# Side-chain swaps at the interface of an antibody Fv and the RNase P protein

## The starting template

The target was the ribonuclease P protein component from Nitrosomonadaceae, a protein that partners the catalytic RNA of RNase P. The binder was an antibody Fv, with residues numbered sequentially along each chain. Structures and changes in binding alike were computed, never measured.

Target sequence: MLPKAYKLHKAKEFSSVIQFRCVENSNFLQVFVKPNNQSHSRLGLIVPVKIERLSVKRNQVKRVLRIIFCEQQKNSMGLDLVVRLRRPVTRTDLSKIKEEYKALLIKLQRCCG

Starting heavy and light chains: VH: EVQLVESGGGLVQPGGSLRLSCAASEFTIDDYHMSWVRQAPGKGLEWVSVIYSSGGTDYADSVKGRFTISRDSSKNTLYLQMNSLRAEDTAVYYCARATRNQALDYWGQGTLVTVSS VL: DIQMTQPPSPLFASVGDRVTITCRASQSMYLVVAWYQQKPGKAPKLLIYKASTLASGVPSRFSGSGSETEFTLTISSLQPDDFATYYCQQTDLDTWTFGQGTKVEIK

Predicted starting complex, target first:
Amino acid sequence: MLPKAYKLHKAKEFSSVIQFRCVENSNFLQVFVKPNNQSHSRLGLIVPVKIERLSVKRNQVKRVLRIIFCEQQKNSMGLDLVVRLRRPVTRTDLSKIKEEYKALLIKLQRCCG
Amino acid sequence: EVQLVESGGGLVQPGGSLRLSCAASEFTIDDYHMSWVRQAPGKGLEWVSVIYSSGGTDYADSVKGRFTISRDSSKNTLYLQMNSLRAEDTAVYYCARATRNQALDYWGQGTLVTVSS
Amino acid sequence: DIQMTQPPSPLFASVGDRVTITCRASQSMYLVVAWYQQKPGKAPKLLIYKASTLASGVPSRFSGSGSETEFTLTISSLQPDDFATYYCQQTDLDTWTFGQGTKVEIK
Repeated sequence: MLPKAYKLHKAKEFSSVIQFRCVENSNFLQVFVKPNNQSHSRLGLIVPVKIERLSVKRNQVKRVLRIIFCEQQKNSMGLDLVVRLRRPVTRTDLSKIKEEYKALLIKLQRCCG
Repeated sequence: EVQLVESGGGLVQPGGSLRLSCAASEFTIDDYHMSWVRQAPGKGLEWVSVIYSSGGTDYADSVKGRFTISRDSSKNTLYLQMNSLRAEDTAVYYCARATRNQALDYWGQGTLVTVSS
Repeated sequence: DIQMTQPPSPLFASVGDRVTITCRASQSMYLVVAWYQQKPGKAPKLLIYKASTLASGVPSRFSGSGSETEFTLTISSLQPDDFATYYCQQTDLDTWTFGQGTKVEIK
């Protein structure tokens, strides 16, 4: 479970992060980051219906991404993140998504610097 | 200074194939997004493809399934493999580096591809 | 796909004029806009990114503004070196699109 303080809520918050345009793309993910002036990170998720048509699968992907965000939170402190799914995910792809998230986050550190 | 040098353009018949190369200097291509942009004679700019620093790729609809963007880190070189070429693919092809803000801050001089019988 | 529309070419102007080029997007999602200058036989050169940020080495007479669906490049006092074609470019998430270009010609 992800507390409200760790979530992006409003469309303007999503737009602000996306339009800051510090971005990386992998096979499954697109991740946008924007520095915030806070001691912790926040997460916004975009799992398009076009990519995953079943709501149950979209919610499963969101849950997995929230878990990965929590595990990696110390490596994203001070950042607002928007994570977008680019491709459908199978069960065997879940470890790839975690690896991709970690790799993208390393690349995105240069946006802070 | 950053330099991008395209090569591999030329005359090719419809249905043929061609591989473009773009040699980069003064930066590591794996650290940036890299893009191909083309310009038909007397026409405007058209985005073709991008490879992200992470290795993901995207293509314009007009080339999807026919063109493949790739890179070779050991040679610091970007490639565009173009298959099933059509007359409308005739253009100067530019290699360009993308900033983290998805703007193209350095461009090569371009290489001409002519698709004609 | 998002389409970008620029004014018809050519746009005639004299040295010293204030020149404004508008670029309009067909949709308003998560757009960021960049502006490029291209002279005949040469590669484009980045002028403005993120709608209003001046690229390194670009003269301060160039400025950008706008949001949502309408974006503007302004040359405050046109110089001889500024006669060229200007393109806007947007990126909506991972889709890249150029406007058709606007050629600025001597009046």

In the predicted complex, the heavy chain lay along the target strand V23 to N25. Heavy H33 bonded to the backbone of target V23, heavy Y52 packed against target N25, and heavy S54 bonded to that residue's backbone. Heavy D58 formed a salt bridge with target R86, while heavy Q102 reached target R21. The light chain covered the neighbouring helix: light Y30 packed on target S15 and I18, light L93 on target I18, F32 and R84, and light D94 paired with target R84 and R86. The target surface was rich in arginine and lysine.

## CDR-H1 and CDR-H2 along the target strand

According to the prediction, heavy H33R/Y52L made the binder much worse at holding the target. Heavy H33 had bonded to the backbone of target V23 and packed on target E24; heavy Y52 had packed on target N25. The modelled pose of the variant was not reliable, so its new contacts cannot be read. Leucine has no aromatic ring to lay against N25, which may have contributed, but the two swaps were not separated. The template was unchanged.

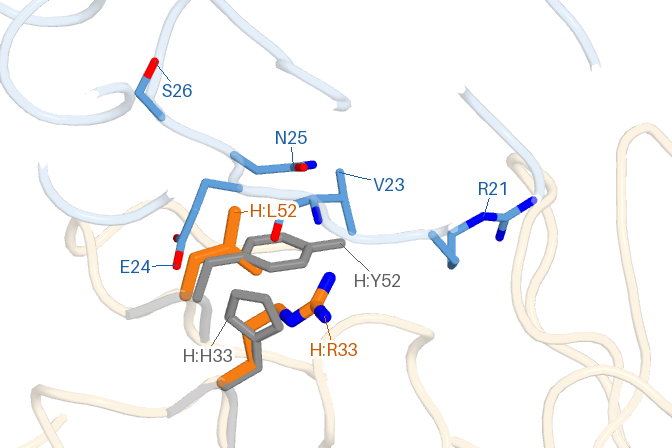
Heavy H33R and Y52L laid onto the earlier pose near target V23, E24 and N25, with old side chains gray, new ones orange and target residues blue. In every panel, a dashed line is a polar contact in that particular model; the text counts only contacts that most of the models share.

The outcome of heavy S54A/light M29R for engagement of the target was a predicted improvement. Heavy S54 had used its hydroxyl to bond to the backbone of target N25. Heavy A54 instead packed on target E24 and bonded to it through its own backbone. Light residue 29 hardly met target Q19 before or after. Elsewhere, light T91 gained a side-chain bond to target R21, and light D94 lost its pairing with target R86. Alanine's small, nonpolar side chain may suit close packing here, though light M29R could also have helped. Both swaps entered the template.

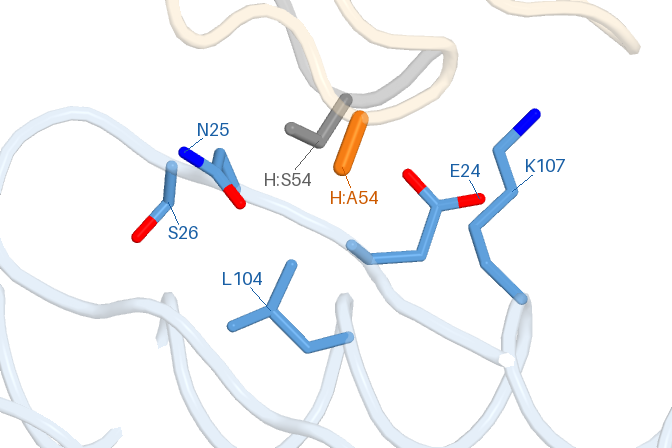
Heavy S54A beside target E24, N25 and S26.

Record for heavy D31G/light R29L. Predicted outcome: large loss of affinity. Heavy D31 had formed a salt bridge with target K107, whereas light R29 had only grazed target Q19. No trustworthy pose emerged for the variant. Glycine carries no charge to offer the lysine, a likely part of the loss, although light R29L was changed at the same time. Neither swap was kept.

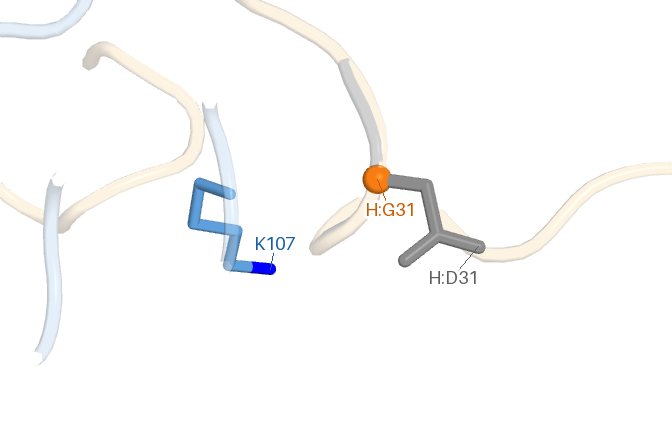
Heavy D31G laid onto the earlier pose near target K107.

The heavy S53P/light T91V variant was predicted to bind the target much worse. Heavy S53 had bonded through its side chain to target K107; heavy P53 packed on target K107 and E24 instead. Nearby, heavy D30 lost its backbone bond to K107, and heavy A54 left E24 for target S26. Light V91 kept the backbone bond to target R21 but lost the side-chain one. Proline has no hydroxyl to replace serine's, which probably mattered, but the pair leaves the blame shared. The template stood.

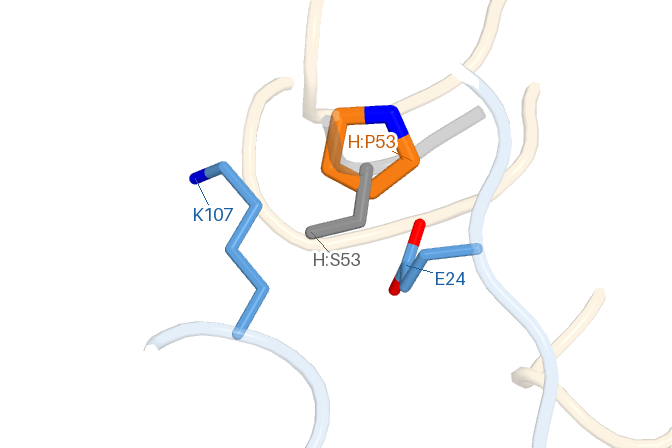
Heavy S53P beside target E24 and K107.

According to the prediction, heavy D30W/T57S made the binder neither better nor worse at holding the target. Both positions met the target through their backbones, heavy residue 30 at target K107 and heavy residue 57 at target R86, and both bonds survived. That would explain why even a large change of side chain at position 30 had so little effect. The swaps were not carried forward.

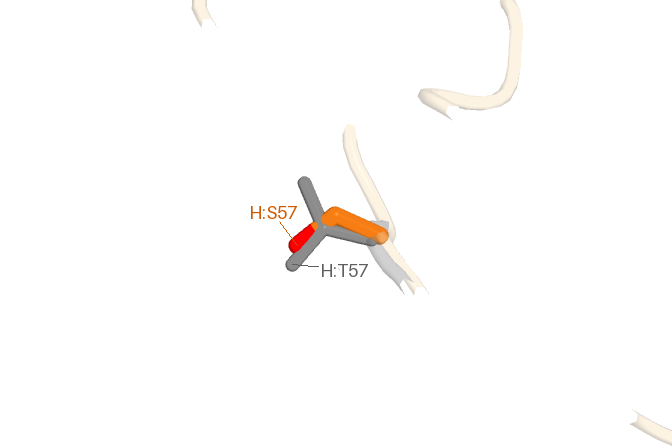
Heavy T57S, with no target residue close enough to be drawn.

## Both chains around the target's basic residues

The outcome of heavy H33L/light D94Y for engagement of the target was a large predicted loss. Heavy H33 had bonded to the backbone of target V23, and light D94 had formed a salt bridge with target R84. The model did not place the variant with any confidence. Leucine cannot make a side-chain hydrogen bond and tyrosine lacks aspartate's negative charge, so both polar links were probably forfeited. Which loss weighed more is unknown, and the template stayed as it was.

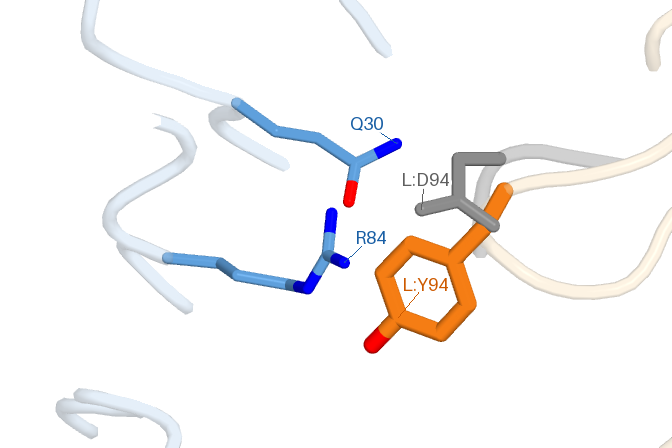
Light D94Y laid onto the earlier pose near target Q30 and R84.

Record for heavy D30E/Y52I. Predicted outcome: large loss of affinity. Heavy D30 had touched target K107 through its backbone, and heavy Y52 had packed on target N25. The variant's pose was too uncertain to show what replaced these contacts. Isoleucine, like leucine in the earlier variant at this position, offers no aromatic ring, and that may be the larger factor, since D30E preserved the charge. The comparison cannot prove it. Neither swap was adopted.

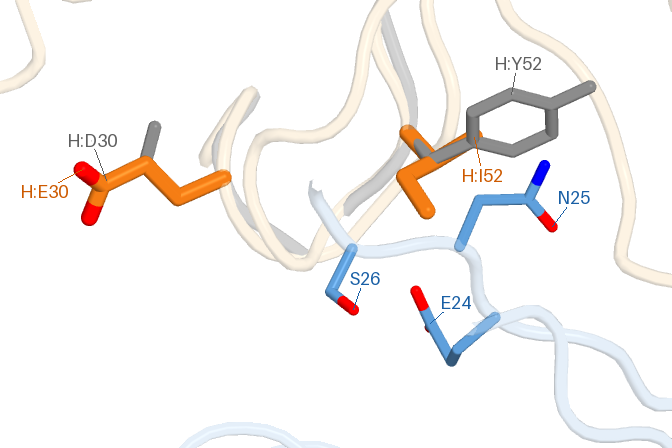
Heavy Y52I and D30E laid onto the earlier pose near target E24, N25 and S26.

The heavy Y52N/T57D/Q102D/light T91W variant was predicted to bind the target worse. Some contacts looked sound: heavy N52 bonded to target N25, heavy D57 kept its backbone bond to target R86, and heavy D102 formed a salt bridge with target R21. But heavy D102 no longer packed on target V23, and light W91 lost both of T91's bonds to R21, barely meeting it. Bonds from heavy D30 and S53 to target K107 also disappeared. Tryptophan's bulk may have disturbed the light-chain contact, but four simultaneous swaps obscure the cause. The template did not change.

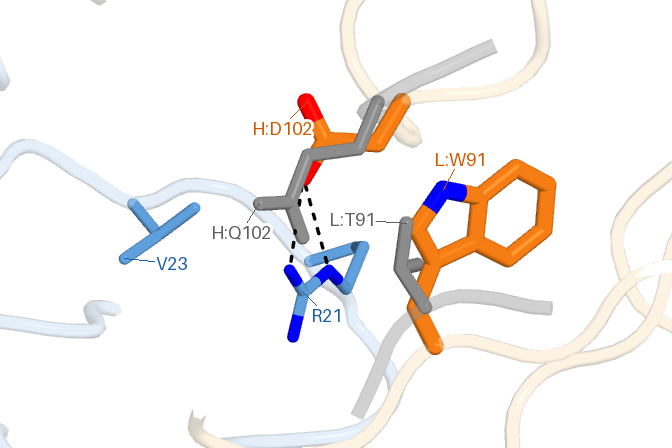
Heavy Q102D and light T91W beside target R21 and V23.

According to the prediction, heavy D58N/light L31R made the binder much worse at holding the target. Heavy D58 had formed a salt bridge with target R86, and light L31 had bonded through its backbone to target Q19. The variant gave no dependable pose. Light L31R brought a positive charge to a surface that already carries target R21, a plausible source of repulsion, while heavy D58N gave up a negative one. Their effects were not isolated, and both were set aside.

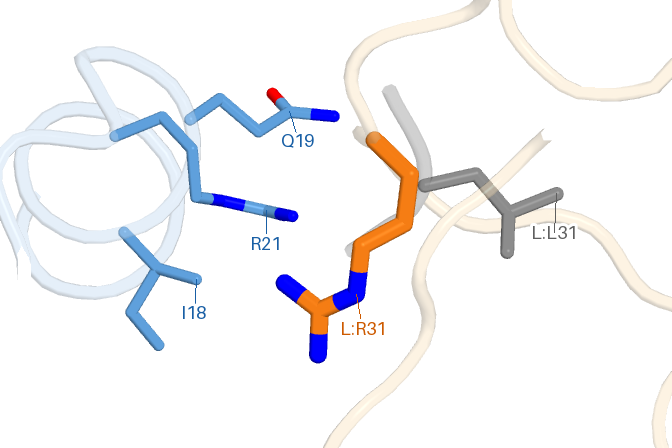
Light L31R laid onto the earlier pose near target I18, Q19 and R21.

The outcome of heavy D58N/R100H/Q102E/light T91I for engagement of the target was a predicted improvement. Heavy R100 had sat close to target R110, like charge against like; heavy H100 instead packed on target C111 and made a backbone bond to target V23. Heavy E102 exchanged glutamine's hydrogen bond to target R21 for a salt bridge and still packed on V23. There were costs: heavy N58 lost the salt bridge to target R86, and light I91 kept only its backbone bond to R21. Better charge matching in CDR-H3 is a reasonable inference, but no single swap can claim the gain. All four joined the template.

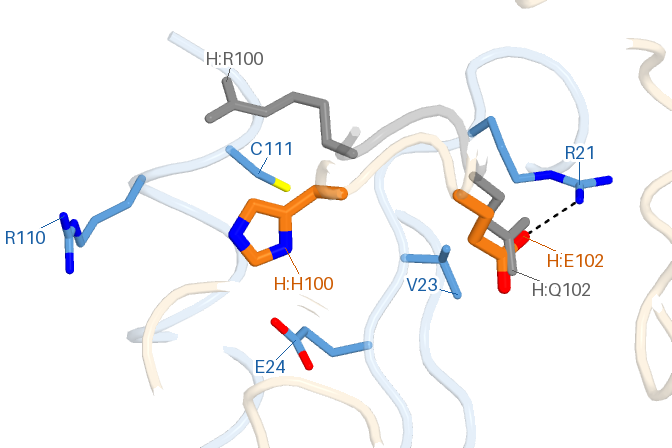
Heavy R100H and Q102E beside target R21, V23, R110 and C111.

## CDR-H3 and the light-chain loops

Record for heavy H100Y/light L31G/A55Q/I91S. Predicted outcome: no change in affinity. Heavy Y100 still packed on target C111 and gained a bond to target R110, but lost H100's backbone bond to target V23. Light G31 lost its backbone bond to target Q19, light S91 kept its own to target R21, and light residue 55 had no steady target contact either way. Heavy N58 gained a bond to target R86. Gains and losses may have balanced, though the individual effects remain hidden. The template was retained.

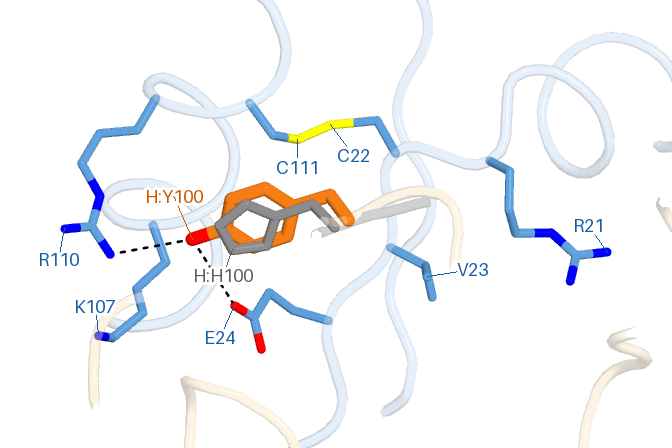
Heavy H100Y beside target V23, R110 and C111.

The heavy Y52R/G56V/light Y30L/D92Y variant was predicted to bind the target much worse. In the template, heavy Y52 packed on target E24 and N25, heavy G56 shared a backbone bond with N25, and light Y30 packed on target F14, S15 and I18 while bonding to target R21 through its backbone. Light D92 only brushed R21. The variant's pose could not be trusted. Two aromatic side chains were lost at once, a likely contributor, but the four swaps cannot be ranked. None was kept.

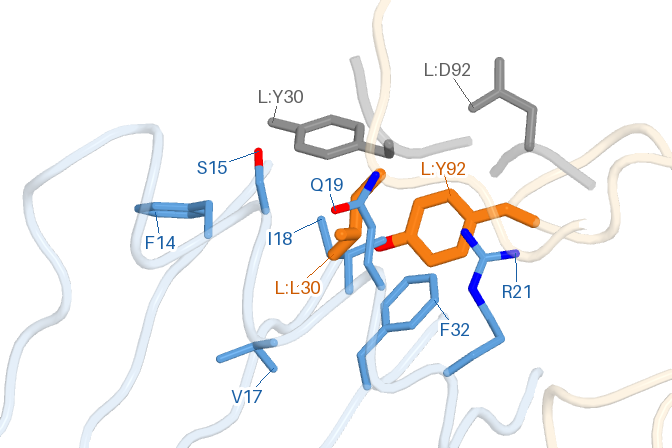
Light Y30L and D92Y laid onto the earlier pose near target F14, I18 and R21.

According to the prediction, heavy G55F/N58S made the binder much worse at holding the target. Neither position had made more than slight contact, G55 with target N25 and N58 with target R86, and neither gained much. The visible damage lay elsewhere: heavy Y52 no longer packed on target E24, and heavy E102 lost both its salt bridge to target R21 and its packing on target V23. A bulky phenylalanine in place of glycine may have displaced the neighbouring loops, but that is only an inference. The template remained.

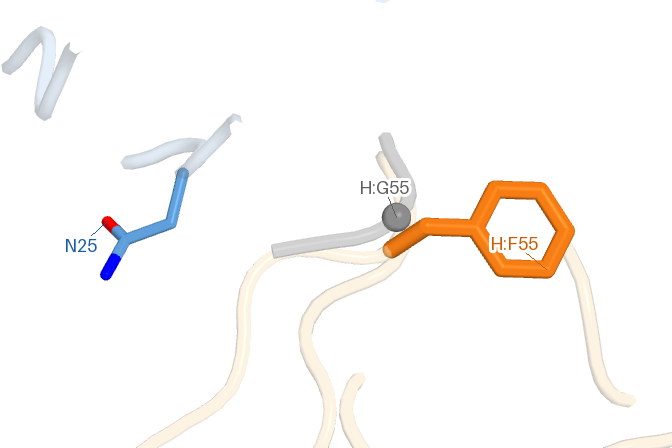
Heavy G55F beside target N25.

The outcome of light Y30R/D94E for engagement of the target was a large predicted loss. Light Y30 had packed on target F14, S15 and I18; light R30 kept only I18 and lost the backbone bond to target R21. Light D94 had paired with target K50 and R84, while the longer E94 held R84 alone. Arginine supplies neither tyrosine's ring nor a charge suited to this basic surface. Since both positions lost contacts, the blame cannot be assigned. Both swaps were dropped.

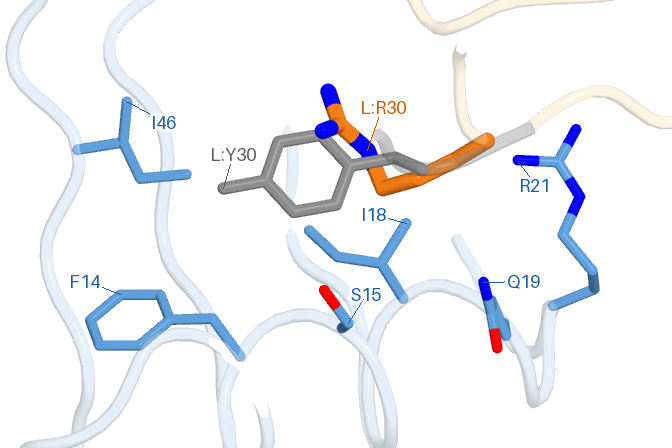
Light Y30R beside target F14, S15, I18 and R21.

Record for heavy G56T/N58D/light Y30I/K50R. Predicted outcome: large loss of affinity. Heavy G56 had shared a backbone bond with target N25, heavy N58 had barely met target R86, light Y30 had packed on target F14, S15 and I18, and light K50 had bonded to the backbone of target F20. With no settled pose, the new contacts are unknown. Isoleucine is greasy but not aromatic, which may not satisfy position 30. Restoring the negative charge at heavy position 58 did not rescue the combination. The template held.

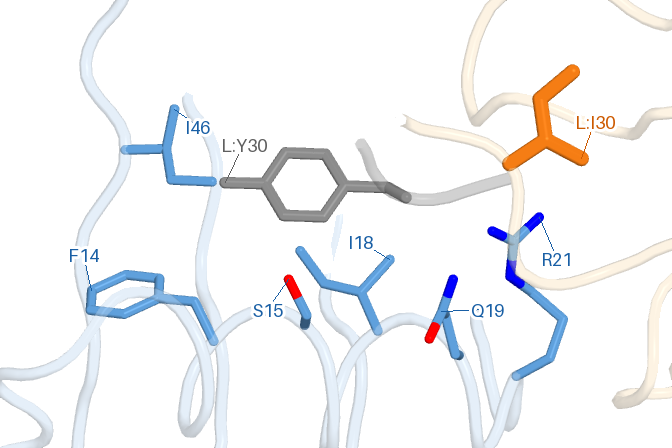
Light Y30I laid onto the earlier pose near target F14, S15 and I18.

The light R29Y/K50E/I91G/D92N variant was predicted to bind the target worse. Light K50 had bonded to the backbone of target F20, whereas light E50 scarcely touched it. Light Y29 lost even the faint contact R29 had made with target S15 and Q19. Light G91 kept its backbone bond to target R21, and light N92 gained one. The lost lysine bond is the clearest deficit, although the other swaps may have contributed. Nothing was carried forward.

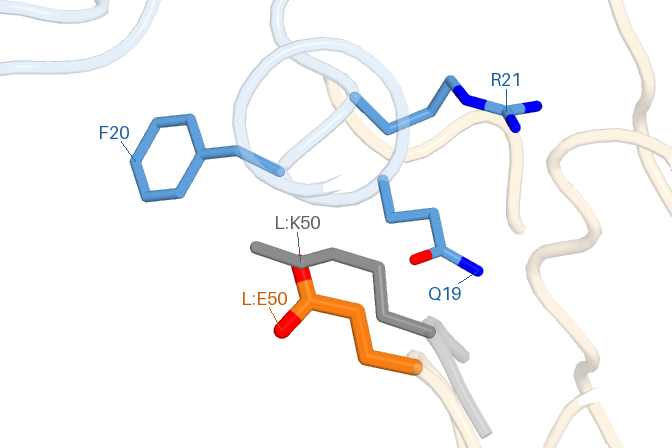
Light K50E beside target Q19, F20 and R21.

According to the prediction, heavy G56H/light D94E made the binder much worse at holding the target. Heavy G56 had met target N25 backbone to backbone, and light D94 had paired with target K50 and R84. The variant's placement was unreliable. Histidine puts a sizeable side chain where glycine had none, a likely source of crowding, but light D94E had also accompanied a large loss before. The two remain entangled, and the template was unchanged.

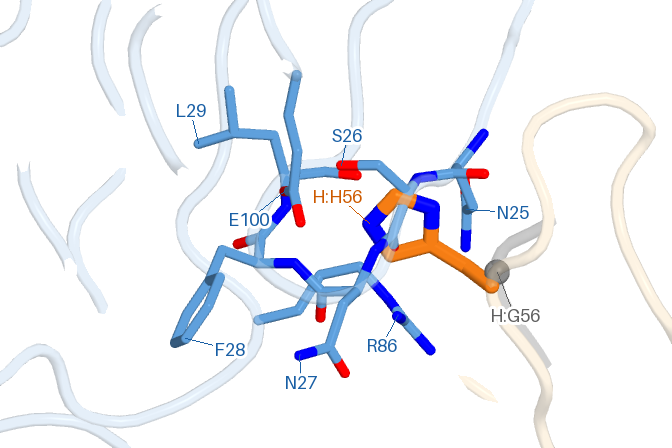
Heavy G56H laid onto the earlier pose near target N25, S26 and R86.

The outcome of heavy G56L/light Y30V/K50E/D94R for engagement of the target was a large predicted loss. These positions had supplied the backbone bond to target N25, the packing on target F14, S15 and I18, the bond to the backbone of target F20, and the salt bridges with target K50 and R84. No dependable pose showed what remained. Light D94R would set a positive charge against two others, a probable source of repulsion, but the shares of the four swaps are unknown. The template again stood.

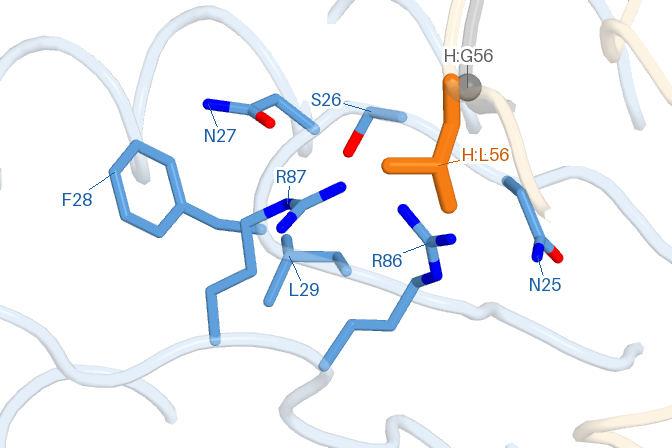
Heavy G56L laid onto the earlier pose near target N25, S26 and R86.

## The final template

The best design was therefore the starting Fv carrying heavy S54A/D58N/R100H/Q102E and light M29R/T91I. Its predicted gain over the start was large, and its modelled interface was confident.

Final heavy and light chains: VH: EVQLVESGGGLVQPGGSLRLSCAASEFTIDDYHMSWVRQAPGKGLEWVSVIYSAGGTNYADSVKGRFTISRDSSKNTLYLQMNSLRAEDTAVYYCARATHNEALDYWGQGTLVTVSS VL: DIQMTQPPSPLFASVGDRVTITCRASQSRYLVVAWYQQKPGKAPKLLIYKASTLASGVPSRFSGSGSETEFTLTISSLQPDDFATYYCQQIDLDTWTFGQGTKVEIK

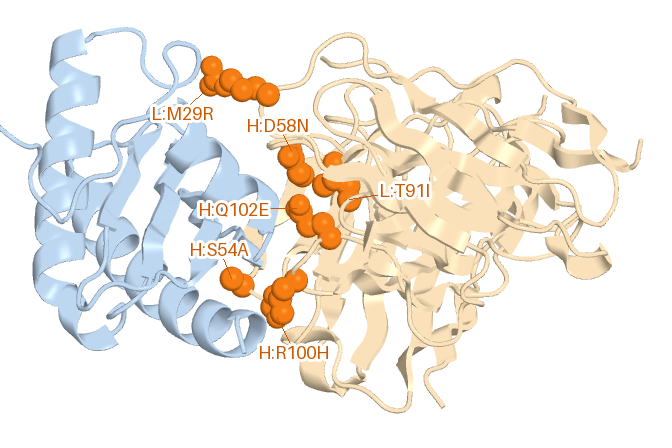
The whole final complex, with the target pale blue, the binder pale orange and the side chains that differ from the start shown as orange spheres.

## What this target wants from a binder

The predictions favor a binder that meets the basic surface with well-placed negative charge. Light D94, facing target K50 and R84, is the clearest case: tyrosine, glutamate and arginine there all came with large losses, though always beside another swap. Heavy E102 suits target R21 in the final design; aspartate also paired with R21 but lost the packing on V23, in a variant that fared worse. Heavy D31, opposite target K107, also looks worth keeping.

They favor aromatic side chains at heavy Y52, against target E24 and N25, and at light Y30, against target F14, S15 and I18. Every replacement tried at either position accompanied a loss. Heavy H33 looks valuable for its bond to the backbone of target V23, and light K50 for its bond to that of F20. Small residues are favored in CDR-H2: alanine at position 54, and glycine at 55 and 56, where every larger side chain came with a large loss.

Other positions appear more forgiving. Heavy D30 and T57 and light residue 91 work mainly through their backbones, and some substitutions there cost nothing, although tryptophan at light 91 came with a loss. Heavy position 100 accepted histidine or tyrosine in favorable or neutral combinations. Heavy position 58 is unresolved, since D58N appeared in both a much worse variant and a better one.

The predictions advise against added positive charge near target R21, R84 and R110, bulk at the CDR-H2 glycines, and proline at heavy 53. Because most swaps were tested together, these remain preferences to test singly, not settled rules.